The surface we are looking at is a mostly helical patch on an RNA polymerase sigma-70 factor from Chitinophagaceae. It mixes hydrophobic and acidic side chains, with an arginine among them, and an antibody Fv covers it.

Target sequence: MKEEGIISEDAYAVRLQQGDELAFRYVMDRYFAIITSFTKRILSDKAAAEDIAEEAFIKLWQHHVNVSTFQSIKAFLYITAKNGCLNQLRQEKNLERRHQDYTTRMDQEMNFIENEIIRAEVKAEIYKAVSLLPEKMQQVFRLGFIEGLPNREIARLLGISVNTIKAQKSRAMELVKEKLQGKDIYPLAIILLSLLNK

Starting antibody: VH: EVQLVQSGAEVKKPGESLKISCKGSGYRFTRYAYGWVRQMPGKGLEWMGYINLVLSVIRYSEKFKVQVTISADKSISTAYLQWSSLKASDTAMYYCARKPLFKPEPQAYDVWGQGTLVTVSS VL: DIVMTQTPLSLSVTPGQPASISCRSSQSLLFLDGKSYLHWYLQKPGQSPQLLIYEASNRFSGVPDRFSGSGSGTDFTLKISRVEAEDVGVYYCMQDIQFPYTFGQGTKVEIK

Co-folded model of the target and the binder:
Amino acid sequence: MKEEGIISEDAYAVRLQQGDELAFRYVMDRYFAIITSFTKRILSDKAAAEDIAEEAFIKLWQHHVNVSTFQSIKAFLYITAKNGCLNQLRQEKNLERRHQDYTTRMDQEMNFIENEIIRAEVKAEIYKAVSLLPEKMQQVFRLGFIEGLPNREIARLLGISVNTIKAQKSRAMELVKEKLQGKDIYPLAIILLSLLNK
Amino acid sequence: EVQLVQSGAEVKKPGESLKISCKGSGYRFTRYAYGWVRQMPGKGLEWMGYINLVLSVIRYSEKFKVQVTISADKSISTAYLQWSSLKASDTAMYYCARKPLFKPEPQAYDVWGQGTLVTVSS
Amino acid sequence: DIVMTQTPLSLSVTPGQPASISCRSSQSLLFLDGKSYLHWYLQKPGQSPQLLIYEASNRFSGVPDRFSGSGSGTDFTLKISRVEAEDVGVYYCMQDIQFPYTFGQGTKVEIK
């Protein structure tokens, strides 16, 4: 069994979060060509595209304490590169029809990656916020919102009243939203939490 | 042309200060780390420390960290090695070298300066 | 600190004959990415060091193919298949897997 691939990715994310320069070089080795290919497909100025890709990695280093998984590292890189490309297109002034074509193509190519990576990053931040709740409230949140059990089933499993489950779900949701307020992913987190609350 | 050009040889007395320079040209200076390597007369190479301009990090070998200061001026593409008070034992050749961070360049000290001879004597 | 030990410290070689230099590290230089962070440098008389081999086995641009590097982990070898007069100088191995970066003592190569 080849554990190195899975353990290696998790090990690098932890080491990068701790400010390990060698872990940063590994991320560079793994993703620099991919991010550069993305920016070069969007921008006609190849030097600007390379600069934007490089800047995305520098910003990852500057925010290394805020990334906790390899998926969030990937999401950070693509979101940062995407924003750099949009800013560059705006500075080339006049979002002409040709720039609109680039924007449409960028949205299509980012659609798969952005949805999967951003959804994972949003979920990681939600789980991190949930981990700060009292233990009983964490269980209620997972069973009710993550696993989708009806309140009667949660009450049966935990041996407490349905009214207590409703109160704890409401309080847990409030606390999770408070922990996420002000973060860049907050709008997406609120949408996801709203869907979970049904 | 990619090159590192160091400041000229220095003759100093013990207790004097000194700042030697390493100027990069032909490439984007701020995309690299810059290491300083000492070679005492007739001896091998010793890594003293580096400044990583990409990551904004300075690191020293413990042996040198109170002896020297490493810095850079990005506006003139120059890295520096500086002593506040030289000793006779600082007599050596000092090299700077750059280390790429970004592919496809090798992540090793690939370009070296010509060296700066520092002589400290009464 | 990672101690880098080179053997031999001096080598006298008949022109056209092979040479082999060993470098041993006190700790593994193998990182999670599968690369060994070991590099070889040559310092010719009166010159700055120059990169020969990076990451154990990759020849740097412009380095003749008579130079080759091998090894992994703690044991590394630099080979020169046929030594030429221009190959004289001091060869150093160096690790950059962890701070502080360290060099071997050097191996002086001379023509006999």
């Amino acid at each position: 069994m080849k554990e190195e691939g899975i353990i290696s990715e998790d090990a690098y994310a932890v080491r990068l979060q701790q400010g390990d320069e060698l872990a940063f070089r590994y991320v560079m080795d793994r993703y620099f060509a991919i991010i550069t290919s993305f920016t070069k497909r969007i921008l006609s100025d190849k030097a600007a595209a390379e600069d934007i890709a490089e800047e995305a990695f520098i910003k990852l280093w500057q925010h290394h304490v805020n990334v906790s998984t390899f998926q969030s590292i990937k999401a950070f890189l693509y979101i940062t590169a995407k924003n750099g490309c949009l800013n560059q297109l705006r500075q080339e002034k006049n979002l002409e029809r040709r720039h609109q074509d680039y924007t449409t193509r960028m949205d299509q190519e980012m659609n798969f990656i952005e949805n999967e990576i951003i959804r994972a990053e949003v979920k990681a931040e939600i789980y991190k916020a949930v981990s700060l709740l009292p233990e009983k409230m964490q269980q209620v949140f997972r069973l009710g919102f993550i696993e989708g059990l009806p309140n009667r089933e949660i009450a049966r499993l935990l041996g407490i009243s349905v009214n207590t489950i409703k109160a704890q779900k409401s309080r847990a949701m409030e606390l999770v939203k408070e922990k996420l307020q002000g973060k860049d992913i907050y709008p997406l987190a609120i949408i996801l939490l709203s869907l979970l609350n049904k | 042309e990619v090159q590192l050009v160091q400041s000229g040889a220095e003759v100093k007395k013990p207790g004097e200060s000194l700042k030697i320079s390493c100027k990069g040209s032909g490439y984007r200076f701020t995309r690299y780390a810059y290491g300083w390597v000492r070679q005492m007369p007739g001896k091998g190479l010793e890594w003293m420390g580096y400044i990583n301009l990409v990551l904004s990090v300075i690191r020293y070998s413990e042996k040198f960290k109170v002896q020297v200061t490493i810095s850079a001026d990005k506006s003139i593409s120059t890295a520096y090695l500086q002593w506040s008070s030289l000793k006779a034992s600082d007599t050596a050749m000092y090299y700077c070298a750059r280390k790429p961070l970004f592919k496809p360049e090798p992540q090793a000290y690939d370009v070296w300066g010509q060296g700066t001879l520092v002589t400290v004597s009464s | 600190d990672i101690v880098m030990t080179q053997t031999p410290l001096s080598l006298s070689v008949t022109p056209g004959q092979p040479a082999s230099i060993s470098c041993r590290s006190s700790q593994s230089l193998l990182f999670l990415d599968g690369k060994s962070y070991l590099h070889w440098y040559l310092q010719k008389p009166g010159q700055s060091p120059q990169l020969l081999i990076y990451e154990a086995s990759n020849r740097f641009s412009g380095v003749p193919d008579r130079f080759s590097g091998s090894g992994s982990g703690t044991d590394f070898t630099l080979k020169i298949s046929r030594v030429e007069a221009e190959d004289v100088g001091v060869y150093y191995c160096m690790q950059d897997i962890q701070f502080p970066y360290t060099f071997g003592q050097g191996t002086k190569v001379e023509i006999k």

Every structure and outcome here is a model prediction, so experiments might tell a different story. Antibody residues carry H: or L: for the heavy or light chain and are numbered sequentially along each; target residues have no prefix.

At the outset, the heavy chain covers Phe24, Met28, Phe32, Ile58 and Trp61, and forms salt bridges with Glu21, Asp51 and Glu54. The light chain lies over Tyr12, Leu22 and Tyr26, and both chains reach Arg25 and Asp29. We compare each mutant with the parent sequence, meaning the best design so far.

## L:Ile97 to Tyr

We begin in CDR-L3, where swapping L:Ile97 to Tyr leaves predicted binding about the same. Isoleucine only grazes Leu22, while tyrosine rests against it. The extra contact brings no evident benefit, so isoleucine stays.

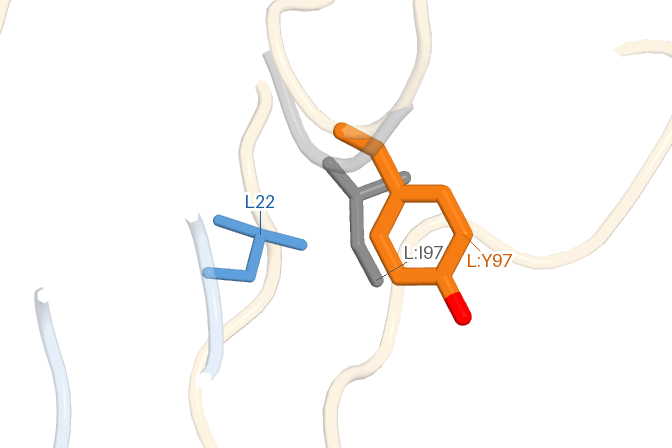
L:Ile97 to Tyr beside Leu22, with the old side chain gray, the new one orange and the target blue. Here and below, any dashes link polar atoms that lie close in one sampled model; the discussion ignores those that don't recur across predictions.

## H:Arg31 to Thr

With H:Arg31 to Thr, predicted binding is far weaker. This CDR-H1 arginine lies against Glu54 and forms a salt bridge with it. Threonine is short and neutral, so losing that pairing is a plausible cause, but the model cannot place this mutant reliably. We keep the parent sequence.

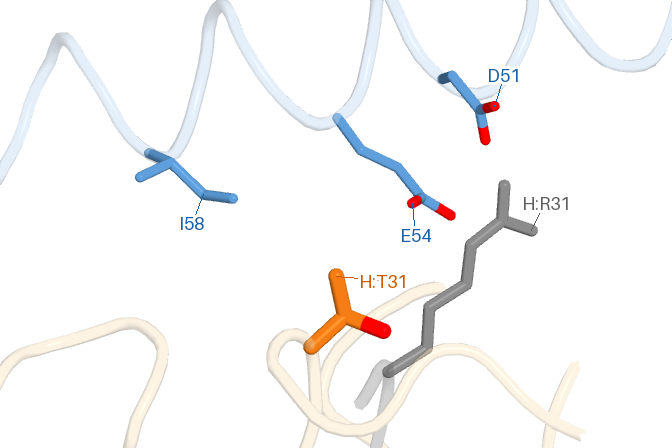
H:Arg31 to Thr, with the target's Asp51, Glu54 and Ile58.

## L:Tyr37 to Leu

Changing L:Tyr37 to Leu in CDR-L1 gives a mutant that ranks better. Both side chains touch Arg25, but the surroundings shift. L:Glu55 gains a salt bridge to Arg25, and L:Phe31 leaves Arg15 and settles against Arg25 and Tyr26. Some contact with Phe24 and a backbone hydrogen bond to Tyr12 are lost. The smaller leucine may let its neighbours close around Arg25, and we carry it forward.

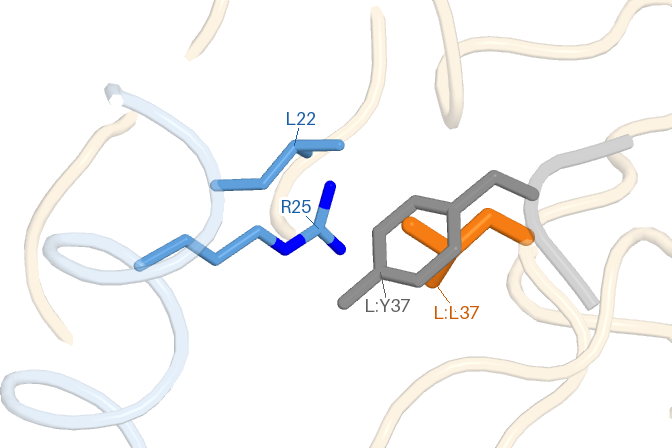
L:Tyr37 to Leu, next to Leu22 and Arg25 of the target.

## H:Leu101 to Val

In CDR-H3, H:Leu101 to Val is expected to enhance affinity. Either residue merely brushes Phe24 and Met28, so the contacts do not explain the gain. Valine joins the parent sequence.

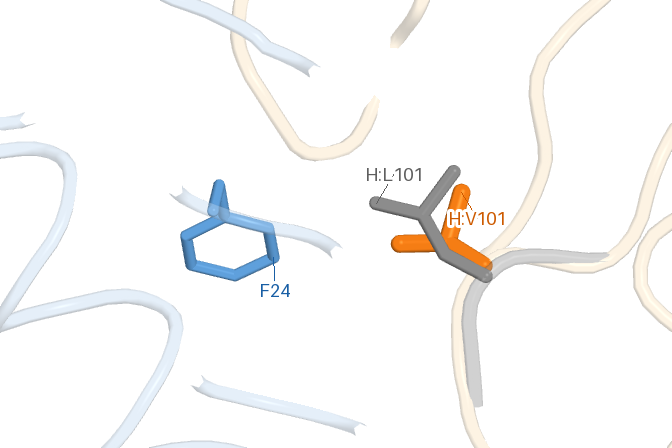
H:Leu101 to Val near Phe24, with the old binder overlaid on the new pose.

## L:Leu32 to Ser

Predicted affinity is higher when we swap L:Leu32 to Ser. Leucine reaches from CDR-L1 to Ile7, Tyr12 and Tyr26, whereas serine keeps only Tyr26. Meanwhile, L:Lys35 gains a salt bridge to Asp29, and H:Arg59 comes against Glu21. Perhaps a small polar residue lets the loop sit more comfortably. We keep the serine.

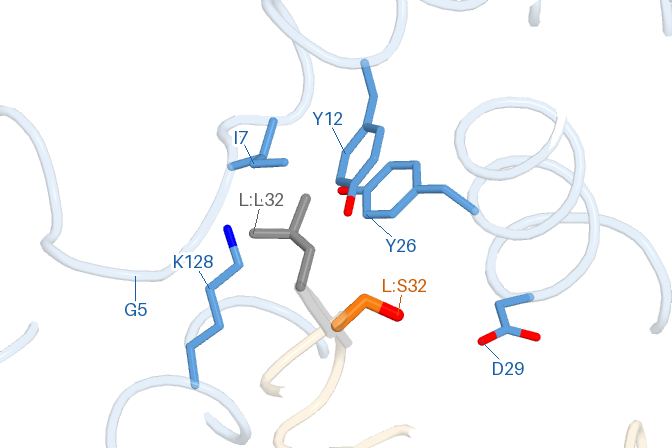
L:Leu32 to Ser, with target residues including Ile7, Tyr12, Tyr26 and Asp29.

## H:Phe102 to Val

The mutant carrying H:Phe102 to Val ranks worse. The CDR-H3 ring spans Met28, Phe32, Glu54 and Ile58, while valine reaches only Met28 and Glu54. Neighbouring loop residues pick up contacts with Phe24, Met28 and Phe32, but apparently cannot replace a broad ring on this largely hydrophobic patch. Phenylalanine stays.

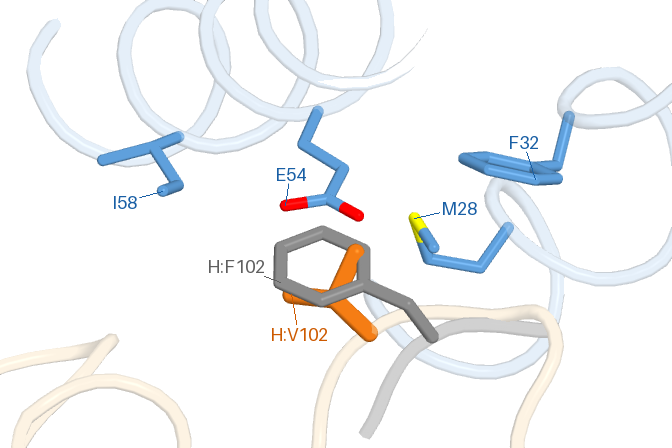
H:Phe102 to Val, among the target's Met28, Phe32, Glu54 and Ile58.

## L:Phe31 to Ala

Swap L:Phe31 to Ala, and the antibody is far less likely to bind, by the model. This CDR-L1 ring nestles among Tyr12, Leu22, Arg25 and Tyr26. Alanine holds no lasting target contact, and its methyl group probably leaves that space unfilled. We retain the ring.

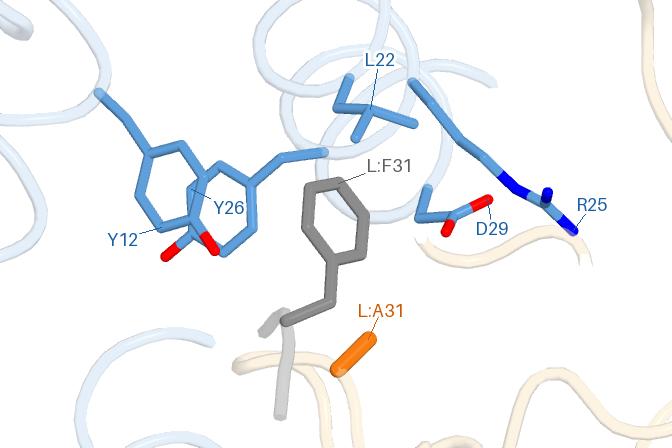
L:Phe31 to Ala, with Tyr12, Leu22, Arg25, Tyr26 and Asp29 of the target.

## H:Val57 to Arg

Over in CDR-H2, H:Val57 to Arg ranks about level with the parent sequence. Valine simply touches Glu21. Arginine adds a salt bridge to it, contact with Trp61 and a hydrogen bond to the Gly19 backbone. However, H:Arg59 loses its packing against Glu21, so the arginines may be competing for one partner. Valine remains.

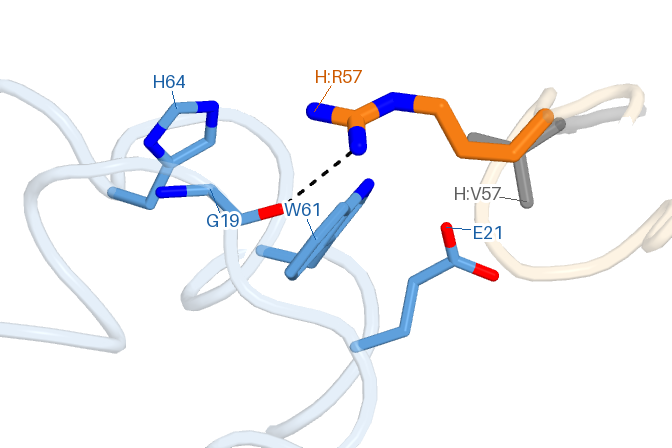
H:Val57 to Arg, near the target's Gly19, Glu21, Trp61 and His64.

## L:Phe31 to Tyr

For L:Phe31 to Tyr, predicted affinity is essentially unchanged. Tyrosine preserves the ring's contacts and adds hydrogen bonds to Tyr12, Asp29 and the backbone of Arg25 and Tyr26. Set beside the alanine result, this suggests that the ring is what matters; the new bonds may only repay the cost of shedding water. We stay with phenylalanine.

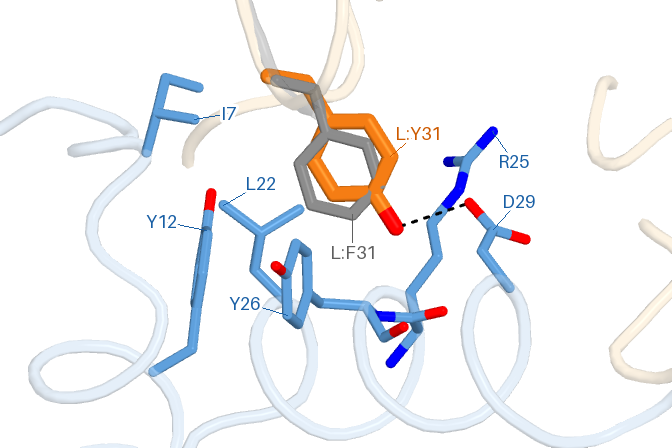
L:Phe31 to Tyr, amid target residues including Tyr12, Leu22, Arg25, Tyr26 and Asp29.

## L:Asp96 to Thr and L:Phe99 to Ser

Together, L:Asp96 to Thr and L:Phe99 to Ser are expected to reduce affinity. CDR-L3 loses both the aspartate's salt bridge to Arg25 and the ring's contact with Glu21. New contacts elsewhere, including a hydrogen bond from H:Asn52 to Glu21, seem not to compensate. We cannot divide the blame between the swaps, and neither is kept.

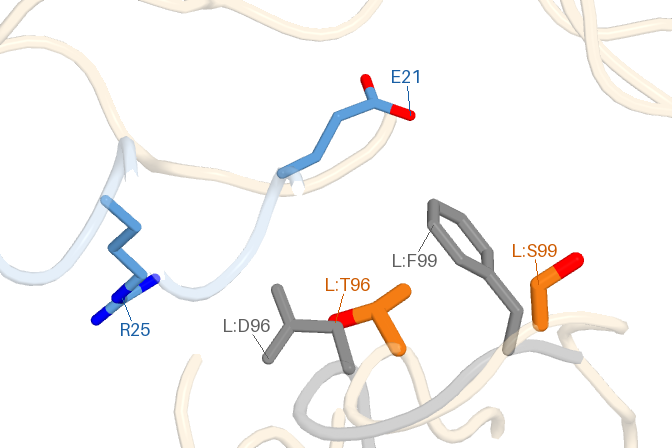
L:Asp96 to Thr and L:Phe99 to Ser, with the target's Glu21 and Arg25.

## H:Gln107 to Ile

Predicted binding holds about steady with H:Gln107 to Ile. This CDR-H3 position still leans on Arg25 but no longer hydrogen-bonds to it. Arg25 also loses its salt bridge with L:Asp96, yet is no longer close to the positive H:Lys99, so reduced repulsion may offset the losses. The parent sequence stands.

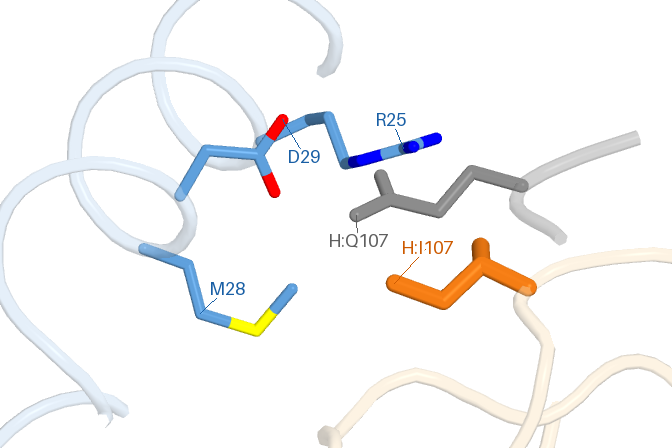
H:Gln107 to Ile, beside the target's Arg25, Met28 and Asp29.

## H:Lys99 to Gln and H:Gln107 to Asp

Combining H:Lys99 to Gln with H:Gln107 to Asp leaves the ranking much as it was. The first removes a like charge near Arg25, and the second replaces hydrogen bonds to it with a salt bridge. But Arg25 loses its contacts with L:Glu55 and L:Leu37, so it may just be trading partners. Neither swap goes forward.

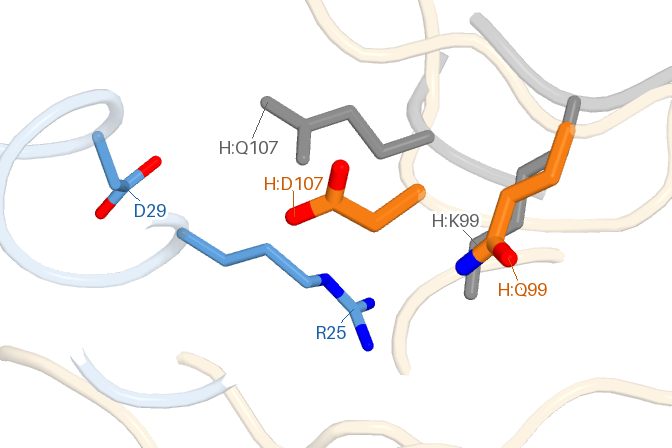
H:Lys99 to Gln and H:Gln107 to Asp, with Arg25 and Asp29 of the target.

## H:Arg31 to Lys and H:Lys103 to Pro

When we pair H:Arg31 to Lys with H:Lys103 to Pro, predicted binding is stronger. H:Lys31 preserves the salt bridge to Glu54. In CDR-H3, proline gives up a salt bridge to Asp29, keeps contact with Phe32 and adds Met28, while H:Gln107 shifts a hydrogen bond from Arg25 to Asp29. Proline's nonpolar ring may suit this patch and stiffen the loop, though neither swap is tested alone. Both enter the parent sequence.

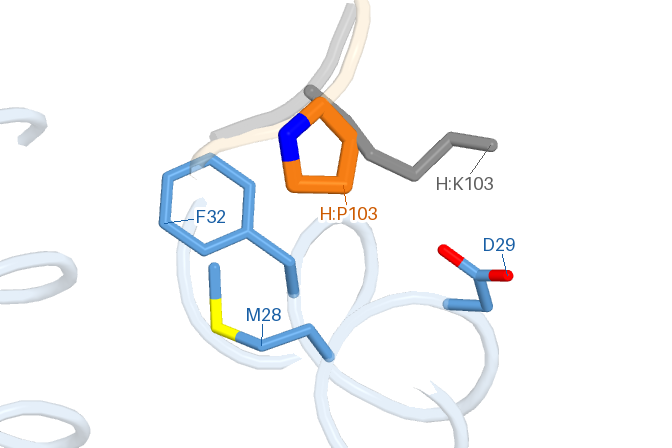
H:Lys103 to Pro, with the target's Met28, Asp29 and Phe32.

## H:Tyr50 to Lys

After H:Tyr50 to Lys, the antibody is about as likely to bind, by the model. A hydrogen bond from CDR-H2 to Glu21 becomes a salt bridge. Any benefit may be cancelled at Arg25, which loses its contacts with L:Leu37 and L:Asp96. Tyrosine stays.

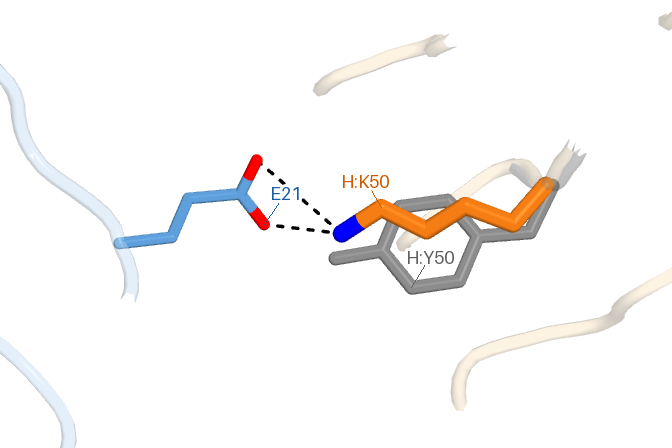
H:Tyr50 to Lys near Glu21, with the old binder superimposed on the new pose.

## L:Asp96 to Gln

Changing L:Asp96 to Gln makes little difference to predicted affinity. The salt bridge to Arg25 disappears, and glutamine finds no stable target partner, so that bridge looks dispensable here. This hints that L:Phe99 matters in the earlier double mutant, although both the replacement and the parent sequence differ. We keep aspartate.

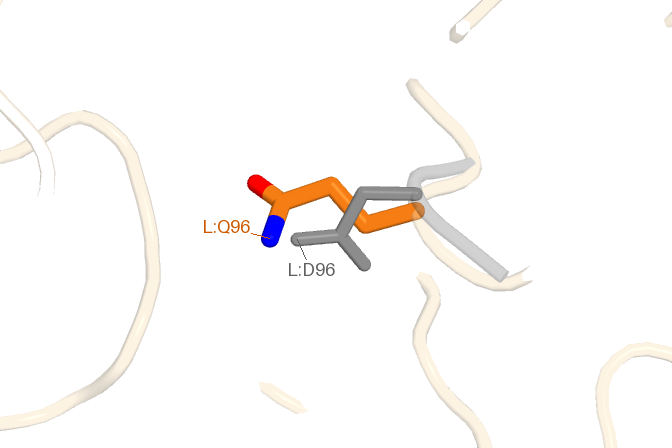
L:Asp96 to Gln, with the old binder overlaid on the new pose and no target residue near enough to draw.

## L:Leu37 to Tyr

Taking L:Leu37 to Tyr lowers predicted affinity. Tyrosine touches Leu22 as well as Arg25, and hydrogen bonds appear elsewhere, but L:Phe31 loses Arg25 and L:Ile97 loses Leu22. As the opposite swap suggests, a bulky ring here probably crowds its neighbours. Leucine stays.

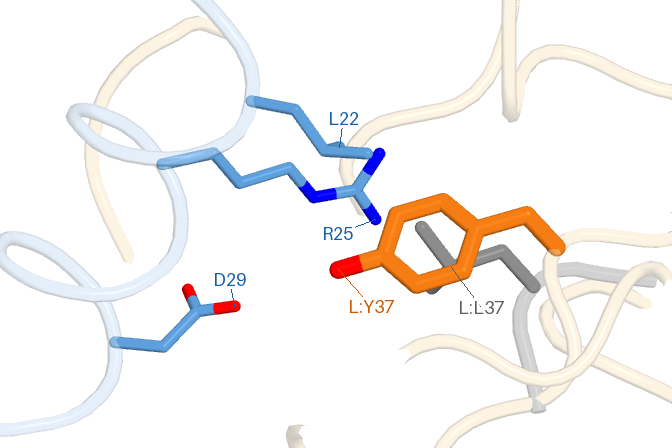
L:Leu37 to Tyr, beside the target's Leu22, Arg25 and Asp29.

## What this target wants

The best design in the series carries H:Arg31 to Lys, H:Leu101 to Val, H:Lys103 to Pro, L:Leu32 to Ser and L:Tyr37 to Leu. It ranks far better than the start, and its interface is predicted with confidence.

Its sequence: VH: EVQLVQSGAEVKKPGESLKISCKGSGYRFTKYAYGWVRQMPGKGLEWMGYINLVLSVIRYSEKFKVQVTISADKSISTAYLQWSSLKASDTAMYYCARKPVFPPEPQAYDVWGQGTLVTVSS VL: DIVMTQTPLSLSVTPGQPASISCRSSQSLLFSDGKSLLHWYLQKPGQSPQLLIYEASNRFSGVPDRFSGSGSGTDFTLKISRVEAEDVGVYYCMQDIQFPYTFGQGTKVEIK

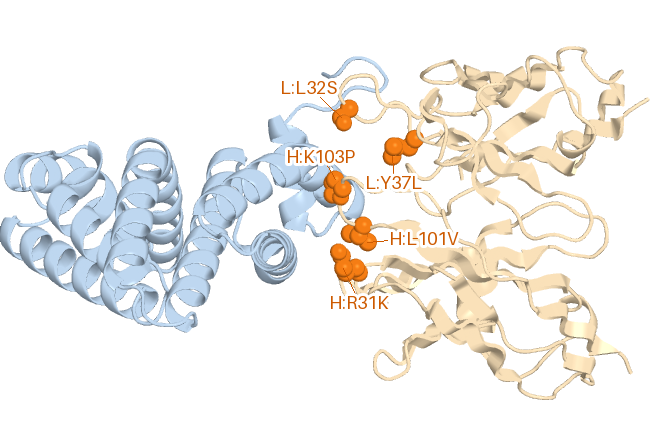
The whole final complex, with the target pale blue, the binder pale orange and side chains that differ from the start as orange spheres.

The predictions favor an aromatic anchor on each chain: H:Phe102 across Met28, Phe32 and Ile58, and phenylalanine or tyrosine at L:31 among Tyr12, Leu22, Arg25 and Tyr26. They also favor a long, positive side chain at H:31, facing Glu54.

Around those anchors, they prefer more compact residues: leucine at L:37, serine at L:32 and valine at H:101. Proline at H:103 is supported only in combination with H:Lys31. Extra hydrogen bonds or salt bridges around Glu21 and Arg25 do not reliably raise predicted affinity, perhaps because they often displace existing contacts.

By these predictions, then, we should avoid shrinking the aromatic anchors, putting a short neutral residue opposite Glu54, crowding Arg25 with a ring at L:37, or giving up L:Asp96 and L:Phe99 together.